Designing a nanobody against a DUF424 domain-containing protein

The target, a DUF424 domain-containing protein from Candidatus Micrarchaeota: MSLYLKVHENKEGRVIAVCDGDLIGKVLTDGNAHMDLDRYRGFYVGKEVEDGEVKKELTTFSSINMVGKHAVGIALEMGLANKQDVMYIKNIPYIQIYKI

The starting nanobody, numbered sequentially: EVQLQASGGGFVQPGGSLRLSCAASGYTLSNYSVGWFRQAPGKEREFVSAISGGGSSSTYYADSVKGRFTISRDNSKNTVYLQMNSLRAEDTATYYCAPLLVAWIALFLGDYDYWGQGTQVTVSS

The predicted pose of the binder on its target:
Amino acid sequence: MSLYLKVHENKEGRVIAVCDGDLIGKVLTDGNAHMDLDRYRGFYVGKEVEDGEVKKELTTFSSINMVGKHAVGIALEMGLANKQDVMYIKNIPYIQIYKI
Amino acid sequence: EVQLQASGGGFVQPGGSLRLSCAASGYTLSNYSVGWFRQAPGKEREFVSAISGGGSSSTYYADSVKGRFTISRDNSKNTVYLQMNSLRAEDTATYYCAPLLVAWIALFLGDYDYWGQGTQVTVSS
């Protein structure tokens, strides 16, 4: 299952954005909340990668933004987040993690 | 479509305190991470503080406000608060709150269409 990865560099560090491939181009809605992954594709779409490359990038970061069962599953497997930190929109999990 | 509404701004002397409120109708805030952001005239919008949703309720602060600002959540009122103490002139800004789901992305892309109106905080002697 493909993943999209984009590393954003800014003055305060690295921001790692990861999204499940099958979610790009979709608009997720849950009640009145929504997440437009078509409008926001530029945040997540850098390159298409496999799990190993995502895990490599997740060893160094200032913050993480991940959307999708596959992407979030990697963060949980690596112990970067607790299940309590996982949020949902229309049954799609997402997380946002900050290191200081 | 639901936007979060920030309120509670005002004029205050240096060293003073204000409590900002972030409220929504249309969805339950306890299920969402919420962030506070601010923008001073002539500057880019910047992160101030966040509180995670779900069961963890982890809190995060920008270095410039750490120790002075406290973010909290009251689920019975469906509201997130930002208690701002020891205010300084450099805290003068319009303060915005937004669901962190989209706010983080909007900040990096410069796309603020989903953000509500902010509340003005002015710190001057």

All structures and binding outcomes here are computed rather than measured.

Design 1 makes the CDR1 mutation Y32->H, where tyrosine rests against target A33. Would one anticipate weaker binding than for the starting nanobody, our first incumbent?

Result: No, comparable binding is predicted, and the incumbent stays. Histidine only grazes target A33, suggesting that this contact matters little.

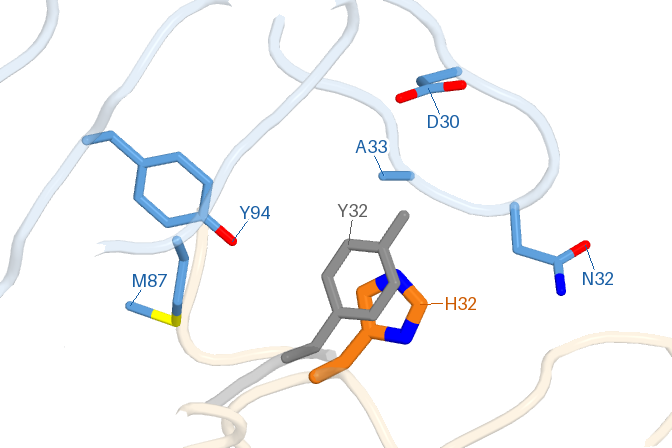
Y32->H near target N32 and A33, with the old side chain gray, the new one orange and target residues blue. The close-ups each come from a single predicted structure, whose polar contacts are dashed; the text follows the consensus of the predictions, so the two can differ.

Design 2 is S52->K/W104->Y. In CDR2, S52 has no steady partner; in CDR3, W104 touches target Y98. Claim: this binds better than the incumbent. Agree or disagree?

Result: Agree, predicted binding improves, making this the incumbent. K52 forms a salt bridge with target D85, which loses its hydrogen bond to binder S56. Y104 only brushes target E12 and Y98, so the charge pair may explain the gain, though neither mutation is isolated.

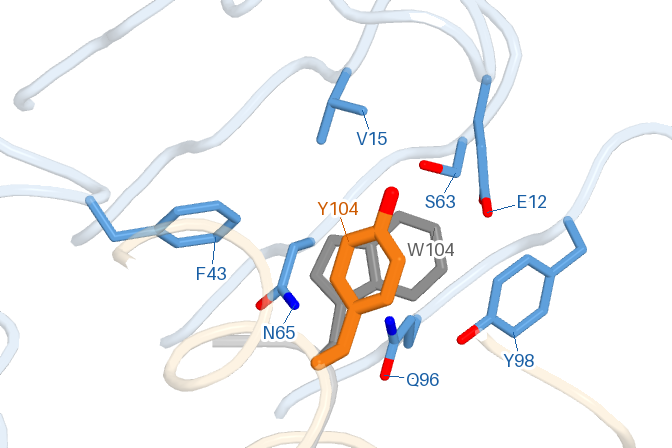
W104->Y near target E12 and Y98.

Design 3 is Y27->I/L109->E/D111->T. In CDR1, Y27 touches target N32 and A33. In CDR3, L109 lies against target Y40 and F43, while D111 pairs with target R39 and hydrogen-bonds to Y40. Does predicted binding drop?

Result: Yes, steeply. No reliable pose emerges, but putting charge against aromatic rings and removing a salt bridge are both plausible costs.

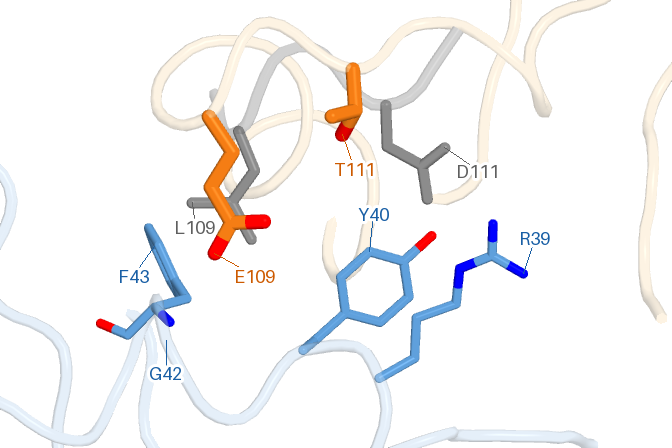
L109->E/D111->T near target R39, Y40 and F43.

Design 4 is Y104->W/I105->L. Y104 skims target E12 and Y98, and I105 nestles among target Y40, F43 and Y44. Is predicted binding increased, decreased or unchanged?

Result: Greatly decreased, with no dependable pose. Since the starting nanobody accommodates W104, suspicion falls on leucine, whose branching may fit the aromatic cluster poorly.

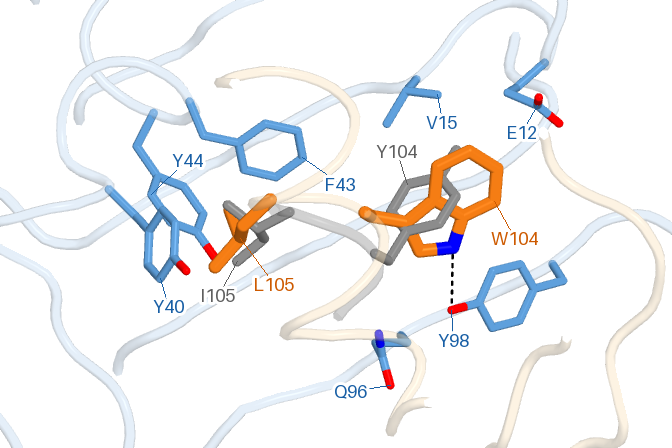
Y104->W/I105->L near target Y40, F43, Y44 and Y98.

Design 5 is Y32->A/L101->I/Y104->W. Y32 touches target N32 and A33, L101 in CDR3 meets target M35 and Y94, and Y104 makes only glancing contacts. Does predicted binding survive intact?

Result: Yes, and it improves, giving a new incumbent. I101 keeps both partners and adds a backbone hydrogen bond to target Q96, while W104 lies against target Y98 and I100. These gains apparently outweigh losing the contacts of binder position 32 and the K52 salt bridge.

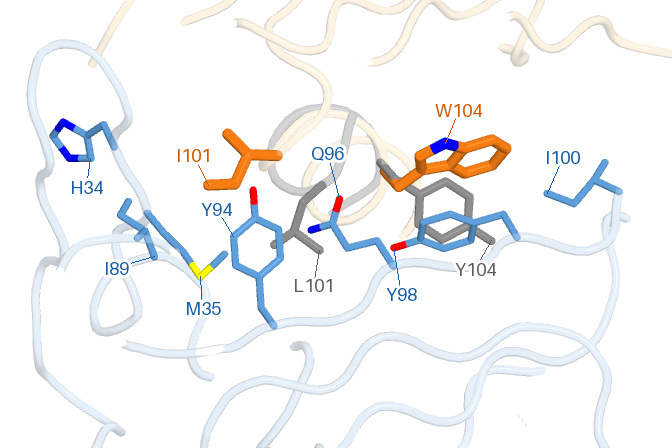
L101->I/Y104->W near target M35, Y94, Q96 and Y98.

Design 6 is V102->I/I105->V/L109->F. All three CDR3 residues touch target Y40; I105 also meets target F43 and Y44, and L109 target G42 and F43. Would one anticipate weaker binding?

Result: Yes, much weaker binding is predicted. Without a trustworthy pose, one can only infer that this aromatic patch is sensitive to shape as well as hydrophobicity.

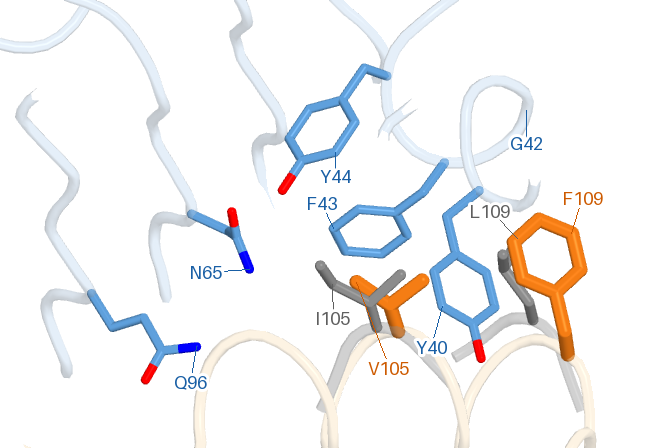
I105->V/L109->F near target Y40, F43 and Y44.

Design 7 is Y27->F/L109->I. Y27 touches target N32, and L109 spans target Y40, G42 and F43. Claim: this is the better binder. Agree or disagree?

Result: Disagree; predicted binding is far worse. The pose shifts, with F27 still on target N32 but I109 retaining only target Y40. The reduced packing or the missing tyrosine hydroxyl could be responsible.

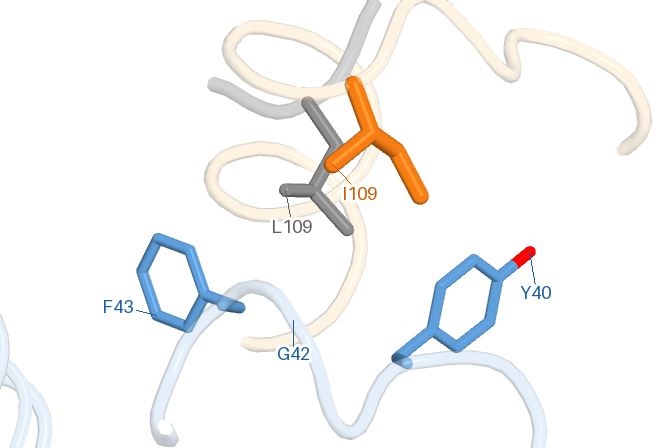
L109->I near target Y40, G42 and F43.

Design 8 is L100->D, at a CDR3 leucine that hardly reaches target Q96. Does predicted binding drop?

Result: No, it climbs sharply, and this becomes the incumbent. D100 contacts target Q96 and hydrogen-bonds to target Y98. The pose shifts, bringing binder F47 and A50 onto that tyrosine and letting K52 hydrogen-bond to the target Q96 backbone, while I101 loses its bond to that residue. A short hydrogen-bond acceptor probably suits these polar groups better than leucine does.

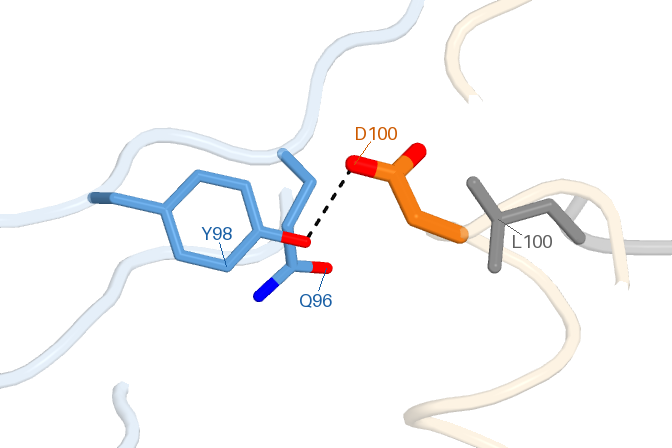
L100->D near target Q96 and Y98.

Design 9 is Y27->F/V102->T. Y27 now grazes target N32, and V102 grazes target H34 and Y40. Is predicted binding increased, decreased or unchanged?

Result: Greatly decreased. F27 settles against target N32, and T102 keeps valine's faint contacts. These small differences do not explain the loss.

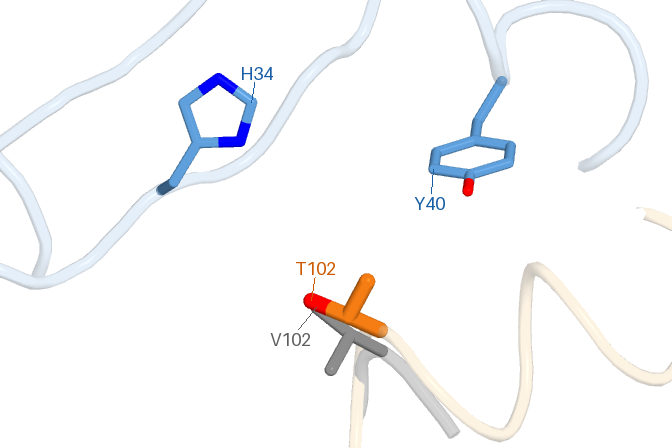
V102->T near target H34 and Y40.

Design 10 is G26->L/L109->I. G26 in CDR1 skims target N32, while L109 covers target Y40, G42 and F43. Does predicted binding survive intact?

Result: Yes, it is about equal, so the incumbent stays. L26 finds no steady partner, and I109 holds target Y40 and F43. Isoleucine thus seems tolerable when it reaches both rings, although design 7 also differs in lacking Y27.

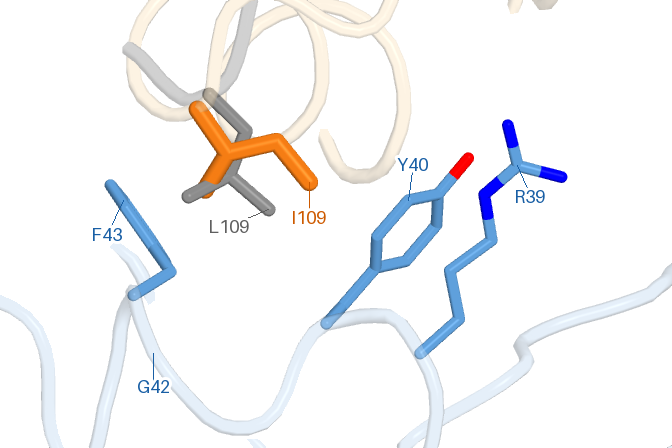
L109->I near target R39, Y40, G42 and F43.

Design 11 is G55->S, at a CDR2 glycine in marginal contact with target Q84. Would one anticipate weaker binding?

Result: No, comparable binding is expected, and the mutation is not kept. Serine's contact is just as marginal, so its hydroxyl seems to add nothing.

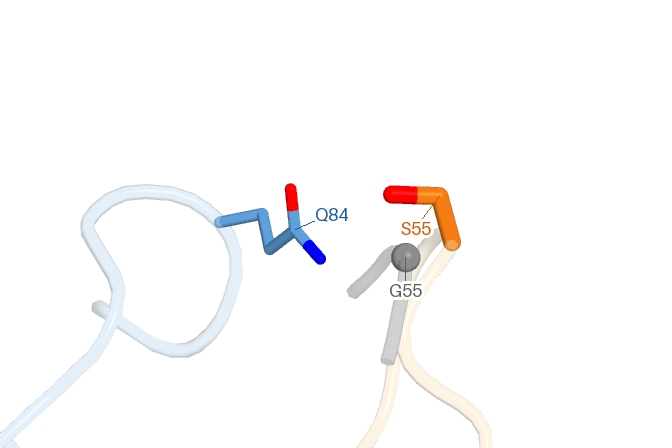
G55->S near target Q84.

Design 12 is K52->F/I101->T. K52 touches target D85 and Y98 and bonds to the Q96 backbone. I101 contacts target M35, N65, Y94 and I95. Claim: this outbinds the incumbent. Agree or disagree?

Result: Disagree; predicted binding is about equal, and the incumbent stands. F52 lies against target D85, Q96 and Y98. T101 packs less widely but keeps target Y94 and a backbone hydrogen bond to target N65. New CDR2 hydrogen bonds to target Q84 and D85 may compensate.

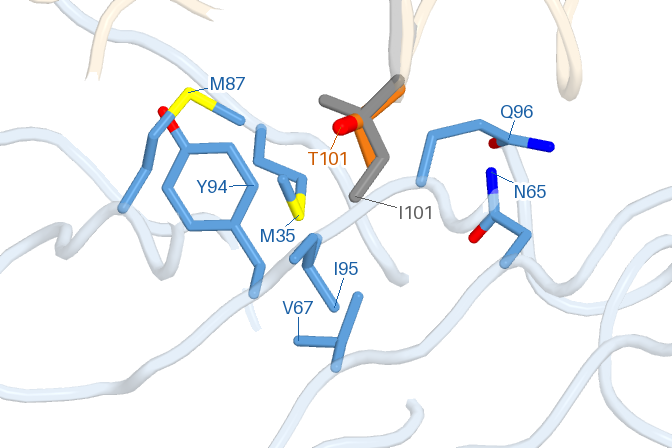
I101->T near target M35, N65, Y94 and I95.

Design 13 is Y27->A/W104->F. Y27 brushes target N32; W104 contacts target E12, V15 and Q96 and hydrogen-bonds to target Y98. Does predicted binding drop?

Result: Yes, heavily. A27 touches target N32, while F104 loses target E12 and the hydrogen bond. The smaller ring, which has no donor group, is a likely cause, though either mutation could contribute.

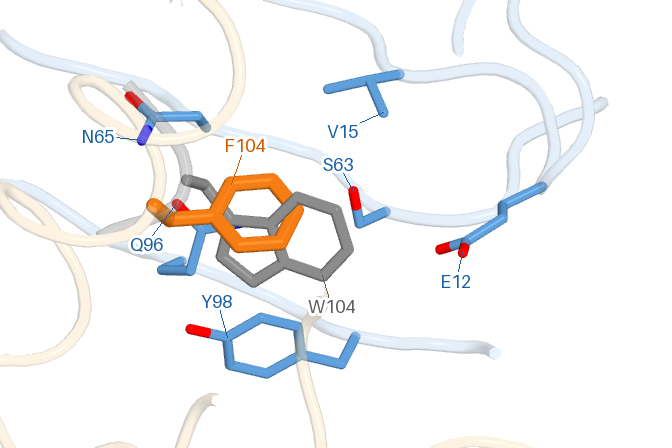
W104->F near target E12, V15, Q96 and Y98.

Design 14 is G54->R, at a CDR2 glycine that just reaches target Q84. Is predicted binding increased, decreased or unchanged?

Result: Essentially unchanged, so the incumbent remains. Arginine hydrogen-bonds to the target Q84 backbone and touches target D85 and M87. The cost of ordering its flexible side chain may cancel those gains.

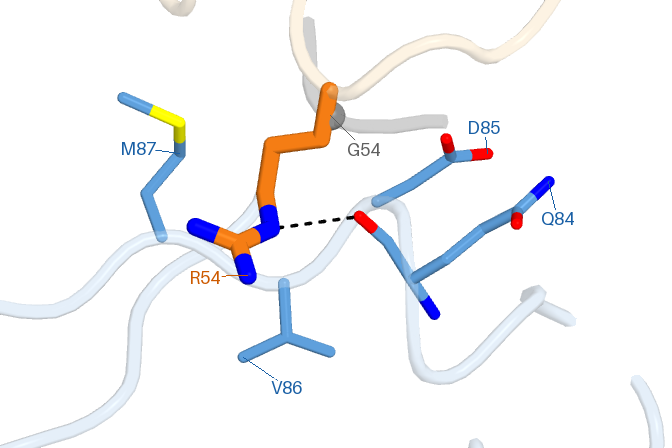
G54->R near target Q84, D85 and M87.

Design 15 is I101->S/I105->D. I101 sits against target M35, N65, Y94 and I95, and I105 against target Y40, F43 and Y44. Does predicted binding survive intact?

Result: No, it weakens greatly. S101 makes only faint contacts, and D105 loses target Y44. Giving up hydrophobic packing while burying a charge among aromatic rings is probably costly.

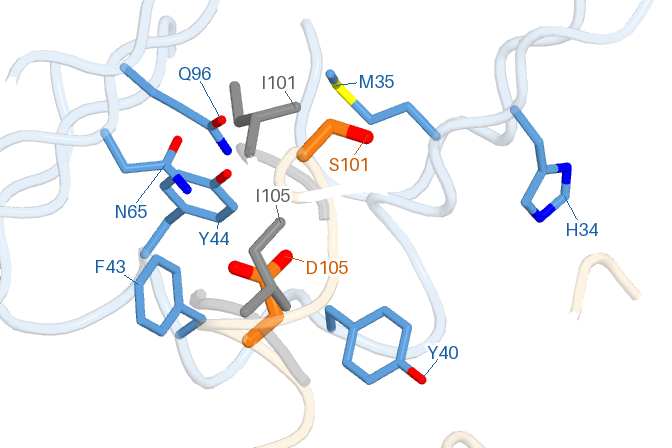
I101->S/I105->D near target M35, Y40, F43 and Y44.

Design 16 is W104->Y alone, replacing the ring that spans target E12, V15, Q96 and Y98. Would one anticipate weaker binding?

Result: Yes, far weaker binding is predicted. Tyrosine hydrogen-bonds to target S63 instead of Y98 and loses target E12, and binder I101 loses its bond to target N65. Tryptophan seems to fit this pose particularly well; design 2 carries the same mutation, but alongside S52->K and before the pose shifts.

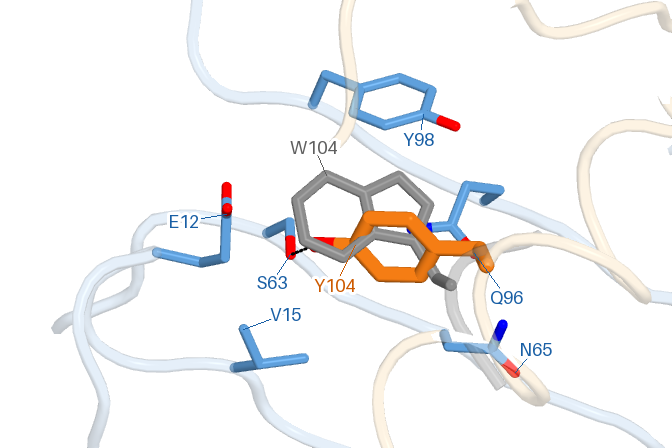
W104->Y near target E12, S63, N65 and Y98.

Design 17 is G54->S/V102->F. G54 grazes target Q84, and V102 lightly touches target H34 and Y40. Claim: this binds better than the incumbent. Agree or disagree?

Result: Agree, predicted binding improves, and this becomes the incumbent. S54 has no steady partner, whereas F102 presses against target M35 and Y40. The larger ring plausibly fills space that valine leaves open, though it is not tested alone.

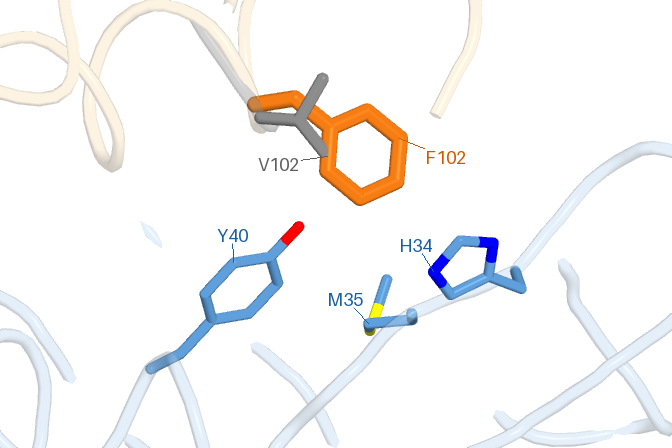
V102->F near target H34, M35 and Y40.

Design 18 is I101->M. Isoleucine touches target N65, Y94 and I95, and its backbone hydrogen-bonds to that asparagine. Does predicted binding drop?

Result: No, it holds steady, and I101 stays. Methionine reproduces these contacts, suggesting some freedom in side-chain shape here.

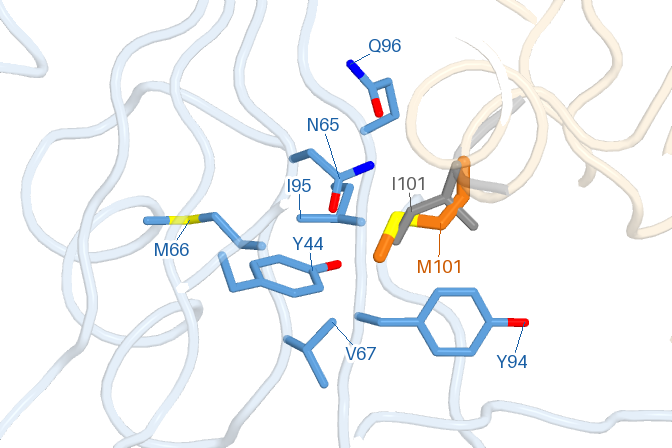
I101->M near target N65, Y94 and I95.

The best overall is design 17, which carries Y32->A/S52->K/G54->S/L100->D/L101->I/V102->F and is predicted to bind far better than the starting nanobody.

Its sequence: EVQLQASGGGFVQPGGSLRLSCAASGYTLSNASVGWFRQAPGKEREFVSAIKGSGSSSTYYADSVKGRFTISRDNSKNTVYLQMNSLRAEDTATYYCAPDIFAWIALFLGDYDYWGQGTQVTVSS

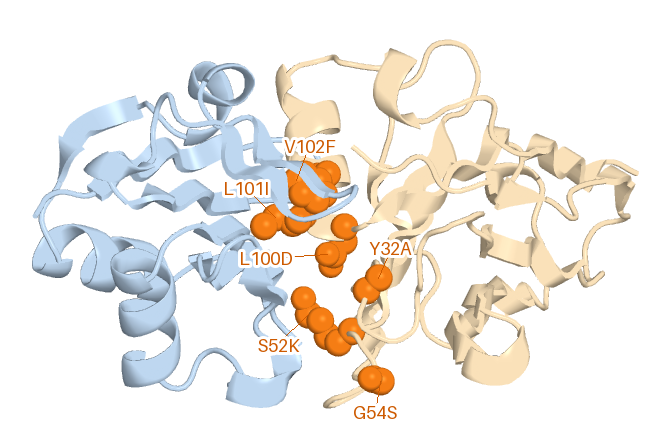
The final complex, with the target pale blue, the binder pale orange and side chains that differ from the start as orange spheres.

The predictions favor an interface carried by CDR3. They prefer aspartate at 100 and tryptophan at 104, both hydrogen-bonded to target Y98. They favor hydrophobic side chains around target Y40, F43 and Y44: phenylalanine at 102, isoleucine at 105 and leucine at 109, where isoleucine can also serve. Binder position 101 accepts isoleucine, methionine or, alongside K52->F, threonine, each keeping the backbone bond to target N65. Binder F108 against target V15 and F43, and D111 paired with target R39, persist in the best design, though neither is varied alone. In CDR2, K52 supports the interface, while positions 54 and 55 tolerate the mutations tried.

The predictions argue against acidic residues at binder positions 105 and 109, reshaping I105, and smaller rings at 104 in the final pose. Keeping binder Y27 is also prudent: every design replacing it is predicted to bind far worse, although each carries other mutations too.